# Mutating a nanobody against a BolA-family protein

The target was a transcriptional regulator of the BolA protein family, from Betaproteobacteria.

Target sequence: MHPDIQRYLIALEKLNASHVEFIDNSSDHAGHAGHHGDGPSHLTLNIVSDAFAGQNRVSRHRLVYDILKDWMPNPIHALVINAKTSNEK

Starting nanobody, numbered sequentially along its chain: QVQLQESGGGLVQPGGSLRLSCAASGFSVINVVDSWVRQAPGEGREWVSTIAGRRPSVYYADSVKGRFTIARDNVKNTLYLLMDSLKSDDTAVYYCARSRYSDVDRPYWGQGTQVTVSS

In silico complex, binder last:
Amino acid sequence: MHPDIQRYLIALEKLNASHVEFIDNSSDHAGHAGHHGDGPSHLTLNIVSDAFAGQNRVSRHRLVYDILKDWMPNPIHALVINAKTSNEK
Amino acid sequence: QVQLQESGGGLVQPGGSLRLSCAASGFSVINVVDSWVRQAPGEGREWVSTIAGRRPSVYYADSVKGRFTIARDNVKNTLYLLMDSLKSDDTAVYYCARSRYSDVDRPYWGQGTQVTVSS
């Protein structure tokens, strides 16, 4: 597992999620001249946490963005968030 | 002194199973990231699986999903890898690695245990 993904998982622990999964889509966006060997830059996050209870999609995204903001836009160029509670499975 | 020691490797036929263990000492089980990494002869190291956090969260390389299970016994401070449906491509030295949350770039490594899957 890339050290950057480990840092993101650690930062997200305050949400007490029952499921956290990063999908690395960075190879689908490779093509910057001289830009190789960088860590994960285009990520999808699948997260299940009851911390999202009573919150709409915008508020759930803000919770995640506030936790990960120090890594945006670098090295995280793009982040797709799928945030659910345990009841929304 | 932090120490990690793998065990449980051996020779097994294709389709067989093994359980690897990694005994940790001198190291708290709190705020650590535990991983299994393997290295086949003449190859680079390949990440296999990671376990982290309080619930915990578990992650697998695509090549082992559905066949391997990572687990951790916090009382015994021991990491496990349960390997089912073994293939010849799983032949490697398997290492456990542990990182502190504060320094994920500098994992502690065990010495490795050999797994050989031979028909």

All structures and binding effects described here were computed predictions, not experimental measurements.

## CDR3, CDR1 and the target helix

The first mutant carried Y101->M in the binder's CDR3, where the tyrosine rested against target I10 and hydrogen-bonded to target E13. The prediction was that, with this mutation, the binder might well hold the target far less tightly than the parent sequence, meaning the best design so far. No reliable binding pose emerged. Methionine is hydrophobic but has neither a ring nor a hydroxyl, so it probably could not replace those interactions.

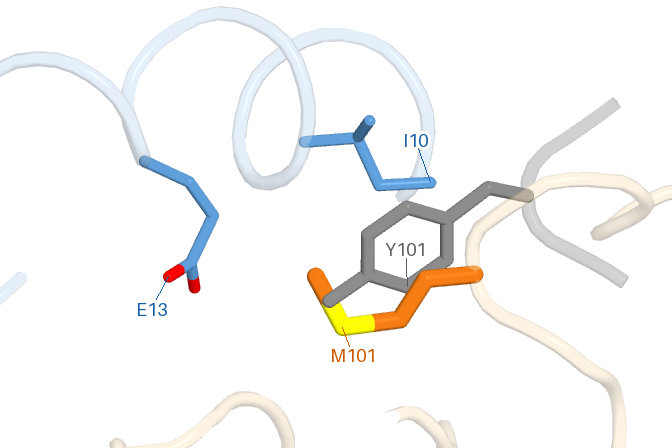
Y101->M beside target I10 and E13, with the old side chain in gray, the new one in orange and target residues in blue. Here and below, any dashes link polar atoms that lie close in one sampled model; a bond that most other predictions lack is treated as absent in the text.

V104->E replaced a CDR3 valine that sat against target P3, Q6 and R7. Per the model, binding fell steeply relative to the parent sequence. The complex could not be placed with confidence. Although target R7 offered an opposite charge, the cost of partly burying a carboxylate may have outweighed any attraction.

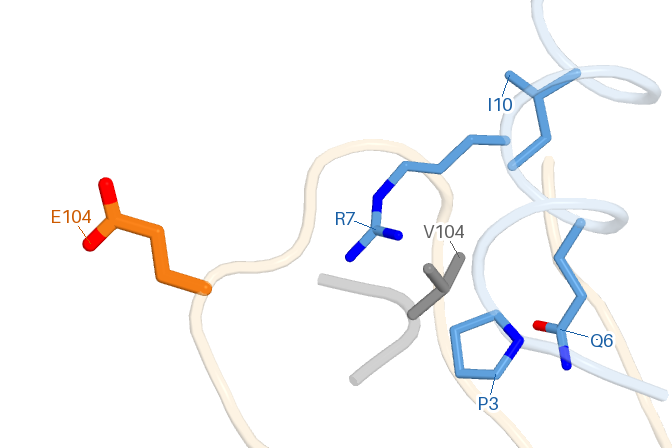
V104->E, laid onto the parent's pose, with target P3, Q6, R7 and I10.

Next door, D105->K reversed the charge of a binder residue that formed a salt bridge with target R7. The affinity forecast was a large decline from the parent sequence. There was no dependable structure to inspect, but a lysine facing an arginine would plausibly turn attraction into repulsion.

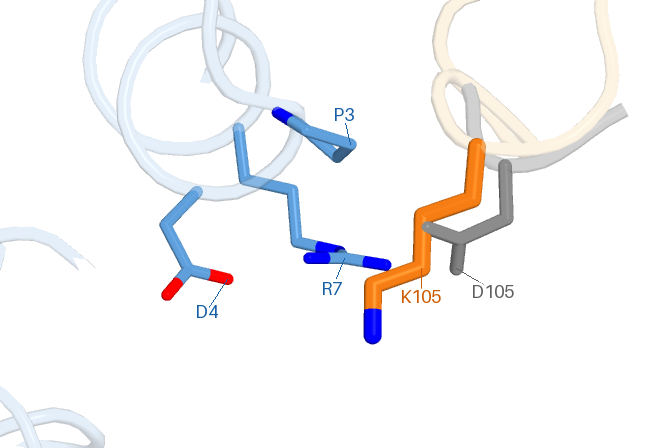
D105->K, laid onto the parent's pose, with target P3, D4 and R7.

In CDR1, V33->Y enlarged a side chain that touched target Q6 and I10. Next to the parent sequence, this mutant was predicted to bind far worse. Its position on the target was uncertain, perhaps because a tyrosine ring needed more room than the helix left.

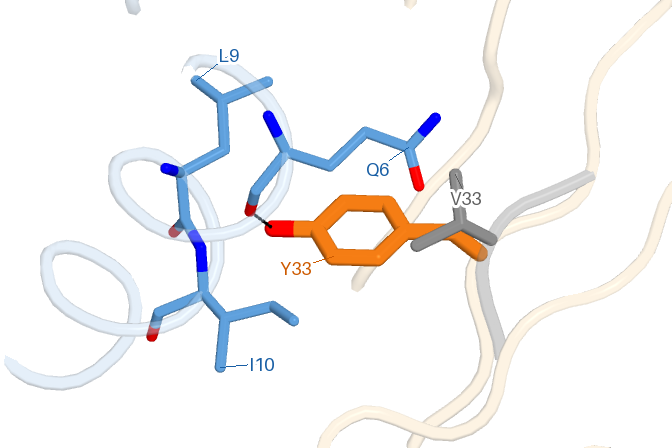
V33->Y with target Q6, L9 and I10.

Y101->R put a positive charge in place of the binder tyrosine that met target I10 and E13. The binder bearing it badly underperformed the parent sequence in the prediction. Arginine could in principle pair with E13, but no convincing pose appeared, suggesting that charge was a poor substitute for the ring's fit against I10.

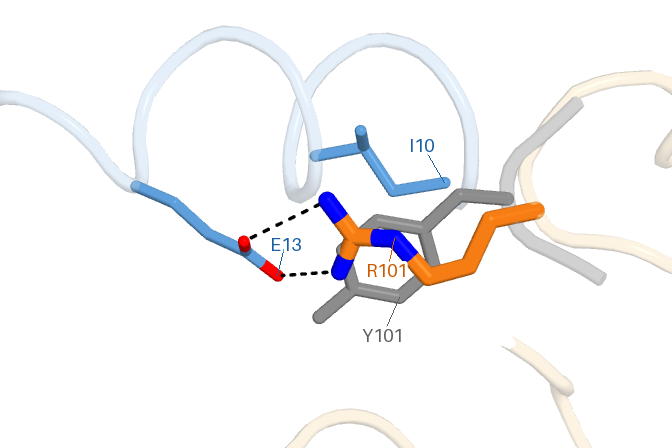
Y101->R with target I10 and E13.

## Tyrosines facing the strand and the helix

Y59->K changed a CDR2 residue that lay against target M1, L9 and V20 and hydrogen-bonded to the backbone of V20, a strand residue. As a result, predicted affinity dropped sharply. The lysine's contacts could not be assigned, though its charged tip was probably ill suited to such a nonpolar patch.

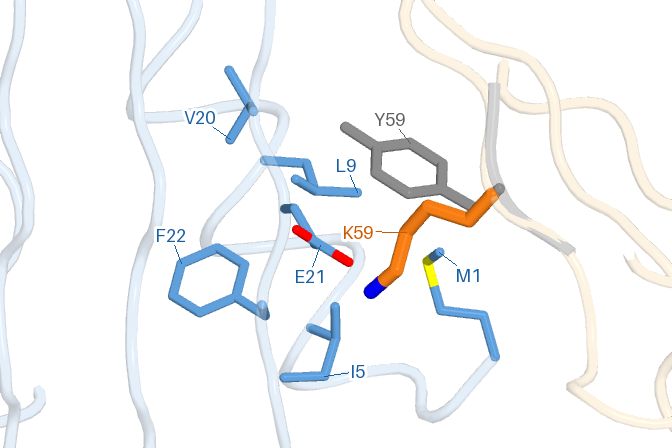
Y59->K, laid onto the parent's pose, with target M1, I5, L9, V20, E21 and F22.

The binder mutation Y59->V offered the same target residues, M1, L9 and V20, a small hydrophobic side chain. With valine there, the model suggested, the binder might well bind much more weakly than the parent sequence. No trustworthy pose was found. Valine was likely too short to span the patch, and its side chain cannot form a hydrogen bond.

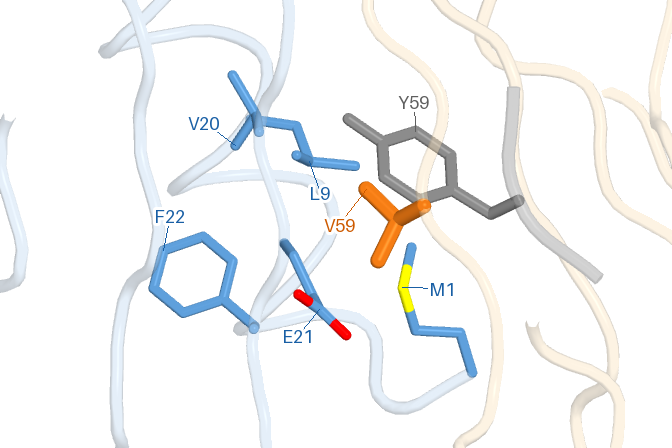
Y59->V with target M1, L9, V20, E21 and F22.

Back in CDR3, Y101->W exchanged the ring that contacted target I10 and E13 for a larger aromatic one. Computed binding moved a long way down from that of the parent sequence. The arrangement of the complex was unresolved. Tryptophan can donate a hydrogen bond, but from a different position on a bulkier frame, so this site may depend on tyrosine's particular geometry.

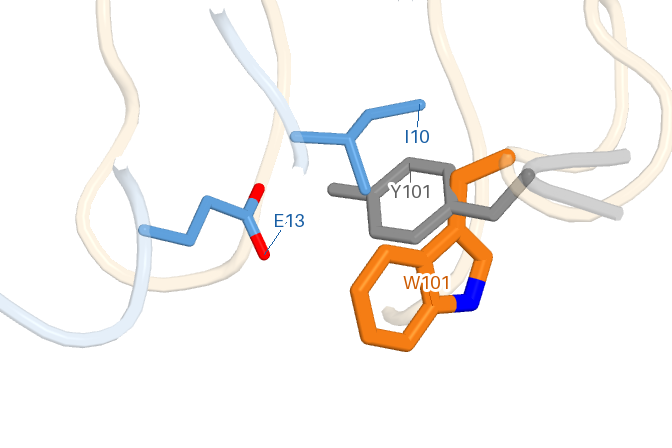
Y101->W with target I10 and E13.

Y59->L substituted a longer aliphatic side chain than valine for the binder tyrosine covering target M1, L9 and V20. The modelled verdict on affinity was a severe decline, and the starting nanobody remained the parent sequence. Again there was no credible pose. Together, valine and leucine implied that hydrophobicity alone was insufficient, although they could not separate the value of the ring from that of its hydroxyl.

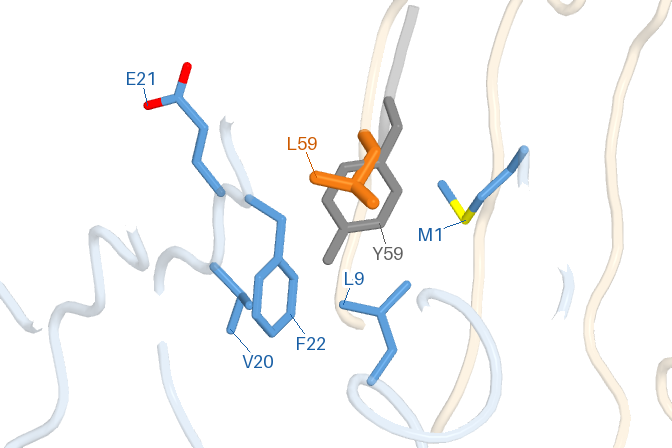
Y59->L with target M1, L9, V20, E21 and F22.

## CDR2 and the loop-to-strand junction

S57->Y replaced a CDR2 serine that only grazed target V20. Compared with the parent sequence, this mutant was predicted to bind far better, and it became the new parent. The tyrosine settled against target A17 and V20 and hydrogen-bonded to the A17 backbone, while binder R55 lost its packing against target N16. The likely explanation was that the ring covered surface that serine could scarcely reach, adding enough to outweigh the nearby loss.

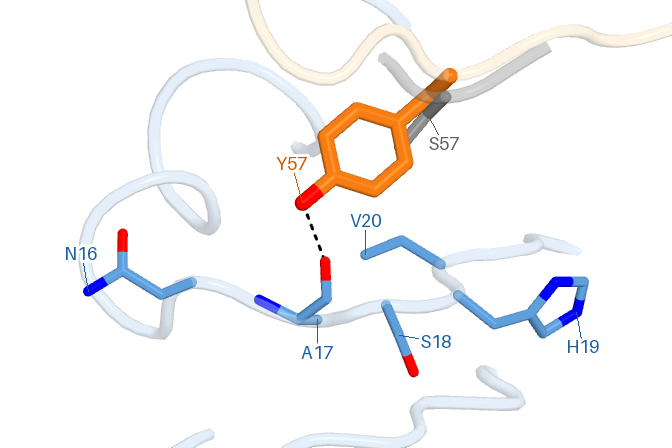
S57->Y with target N16, A17, S18, H19 and V20.

## CDR3 and the start of the helix

With Y57 carried forward, V104->L lengthened the binder side chain touching target P3, Q6 and R7. In the model, the binder bearing it performed much like the parent sequence, so valine stayed. Leucine kept contact with target Q6 and R7 and reached I10, but gave up P3, apparently an even trade. Set beside the earlier glutamate, it suggested that nonpolar character mattered more here than exact size.

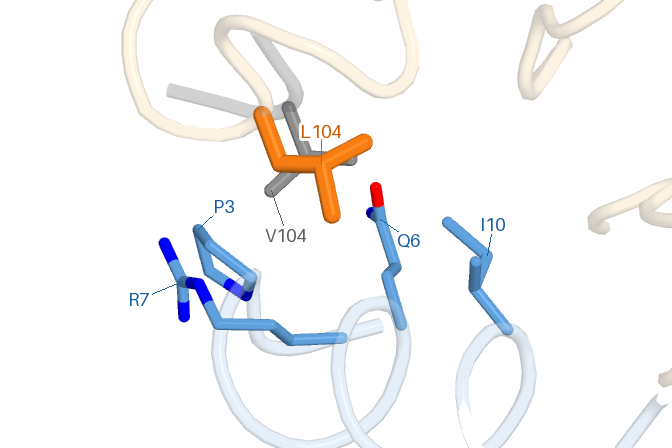
V104->L with target P3, Q6, R7 and I10.

D105->Y put an aromatic ring where the binder's aspartate had been salt-bridged to target R7. As a result, predicted affinity increased, and the mutation joined S57->Y in the parent sequence. The new tyrosine leaned on target P3 and R7 and hydrogen-bonded to target D4. Proline rings and arginine side chains both make good surfaces for an aromatic ring, and these interactions probably more than repaid the lost salt bridge. Removing a negative charge near D4 may also have helped.

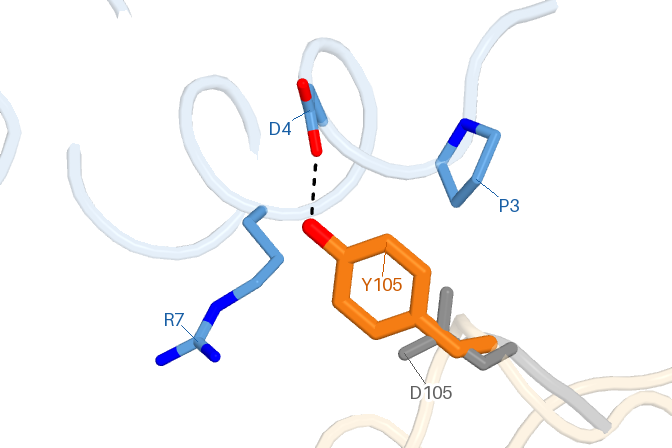
D105->Y with target P3, D4 and R7.

## CDR2 around target A17 and S18

R55->K swapped one positive binder side chain for another, at a position where arginine now rested against target S18. The prediction was that the binder might well bind about as before, and the parent sequence kept its arginine. Lysine only brushed target N16, A17 and S18, while elsewhere binder Y105 gained a hydrogen bond to target R7. Either the arginine's contact was worth little in this background, or the two changes offset each other.

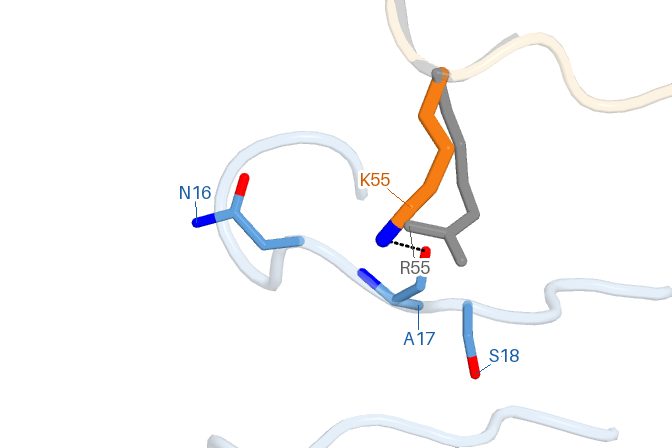
R55->K with target N16, A17 and S18.

Y57->I placed a branched hydrophobic residue where the binder's tyrosine lay over target A17 and V20 and bonded to the A17 backbone. Per the model, binding sank far below that of the parent sequence. No pose was firm enough to interpret. Like the original serine, isoleucine presumably lacked the reach to cover both residues, and it had no hydroxyl to offer the backbone.

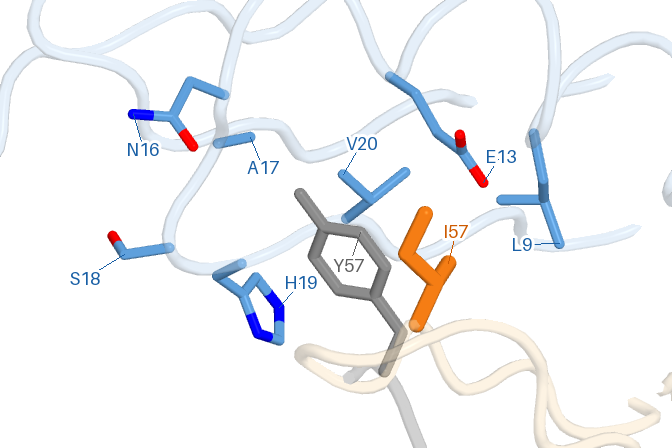
Y57->I with target L9, E13, N16, A17, S18, H19 and V20.

## CDR3 along the helix face

Y101->K introduced a flexible, positively charged side chain at the binder position that met target I10 and E13. The affinity forecast was a steep decline from the parent sequence. The model could not settle on a complex. As with arginine, a possible salt bridge to E13 seemed unable to replace a rigid ring with a well-placed hydroxyl.

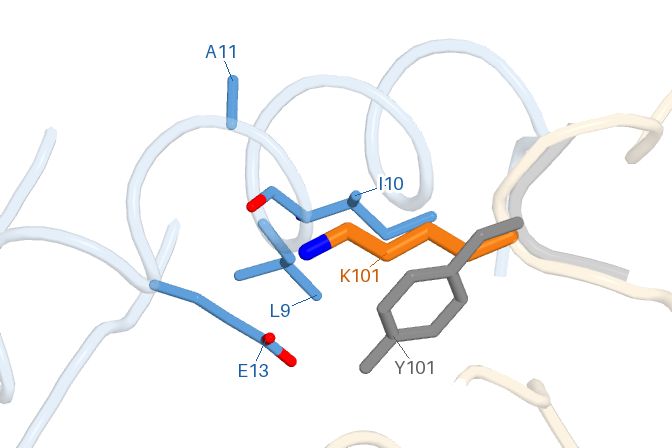
Y101->K, laid onto the parent's pose, with target L9, I10, A11 and E13.

S99->V enlarged a CDR3 serine that made only glancing contact with target Q6. The binder bearing it fell far short of the parent sequence in predicted binding. It had no well-defined pose, and serine's faint contact did not explain so large an effect. One possibility was that the branched valine disturbed the shape of CDR3.

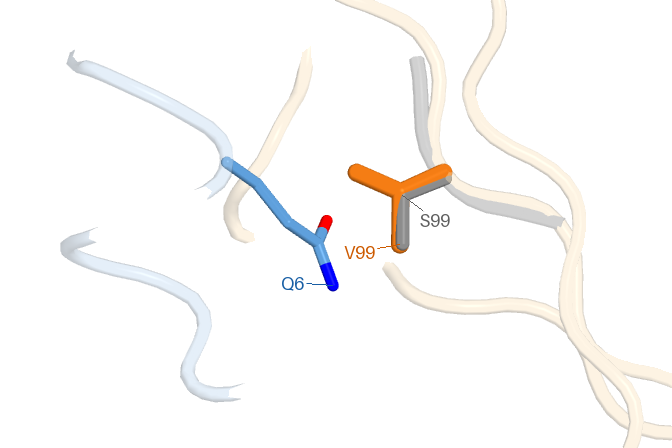
S99->V, laid onto the parent's pose, with target Q6.

## The interface as a whole

The best design overall carried S57->Y and D105->Y. It was predicted to bind far better than the starting nanobody, with moderate confidence in its modelled interface.

Final sequence: QVQLQESGGGLVQPGGSLRLSCAASGFSVINVVDSWVRQAPGEGREWVSTIAGRRPYVYYADSVKGRFTIARDNVKNTLYLLMDSLKSDDTAVYYCARSRYSDVYRPYWGQGTQVTVSS

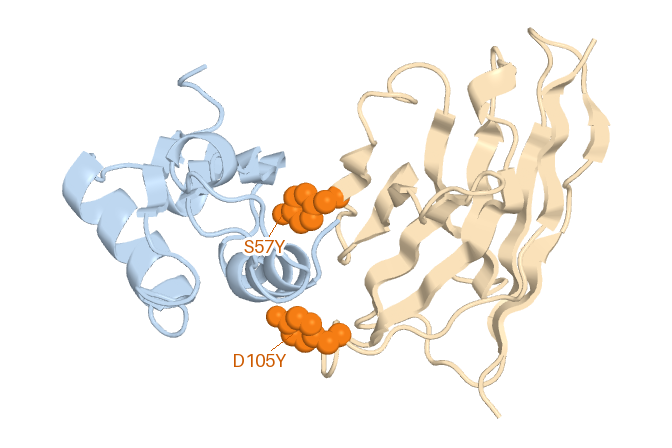
The whole final complex, with the target in pale blue, the binder in pale orange and the side chains from S57->Y and D105->Y as orange spheres.

The predictions favored tyrosines on both sides of the interface, each combining ring packing with a hydrogen bond. In CDR2, binder Y57 covered target A17 and V20 and bonded to the A17 backbone, while binder Y59 lay against target M1 and L9 and bonded to the V20 backbone. In CDR3, binder Y101 engaged target I10 and E13, and binder Y105 engaged target P3, D4 and R7. No alternative tested at these positions matched tyrosine, though aspartate was workable at 105.

Around those rings, the predictions favored modest nonpolar side chains facing the helix: valine at binder position 33, and valine or leucine at 104. Binder position 55 accepted arginine or lysine. Binder W47 and T50 touched target M1 but were never varied.

The binder changes to avoid, by these predictions, were aliphatic residues at 57 or 59, methionine or tryptophan at 101, positive charge at 59, 101 or 105, glutamate at 104, tyrosine at 33 and valine at 99. The largest predicted gain came from keeping the existing tyrosines and adding another where a short side chain had left the target's surface and backbone largely unused.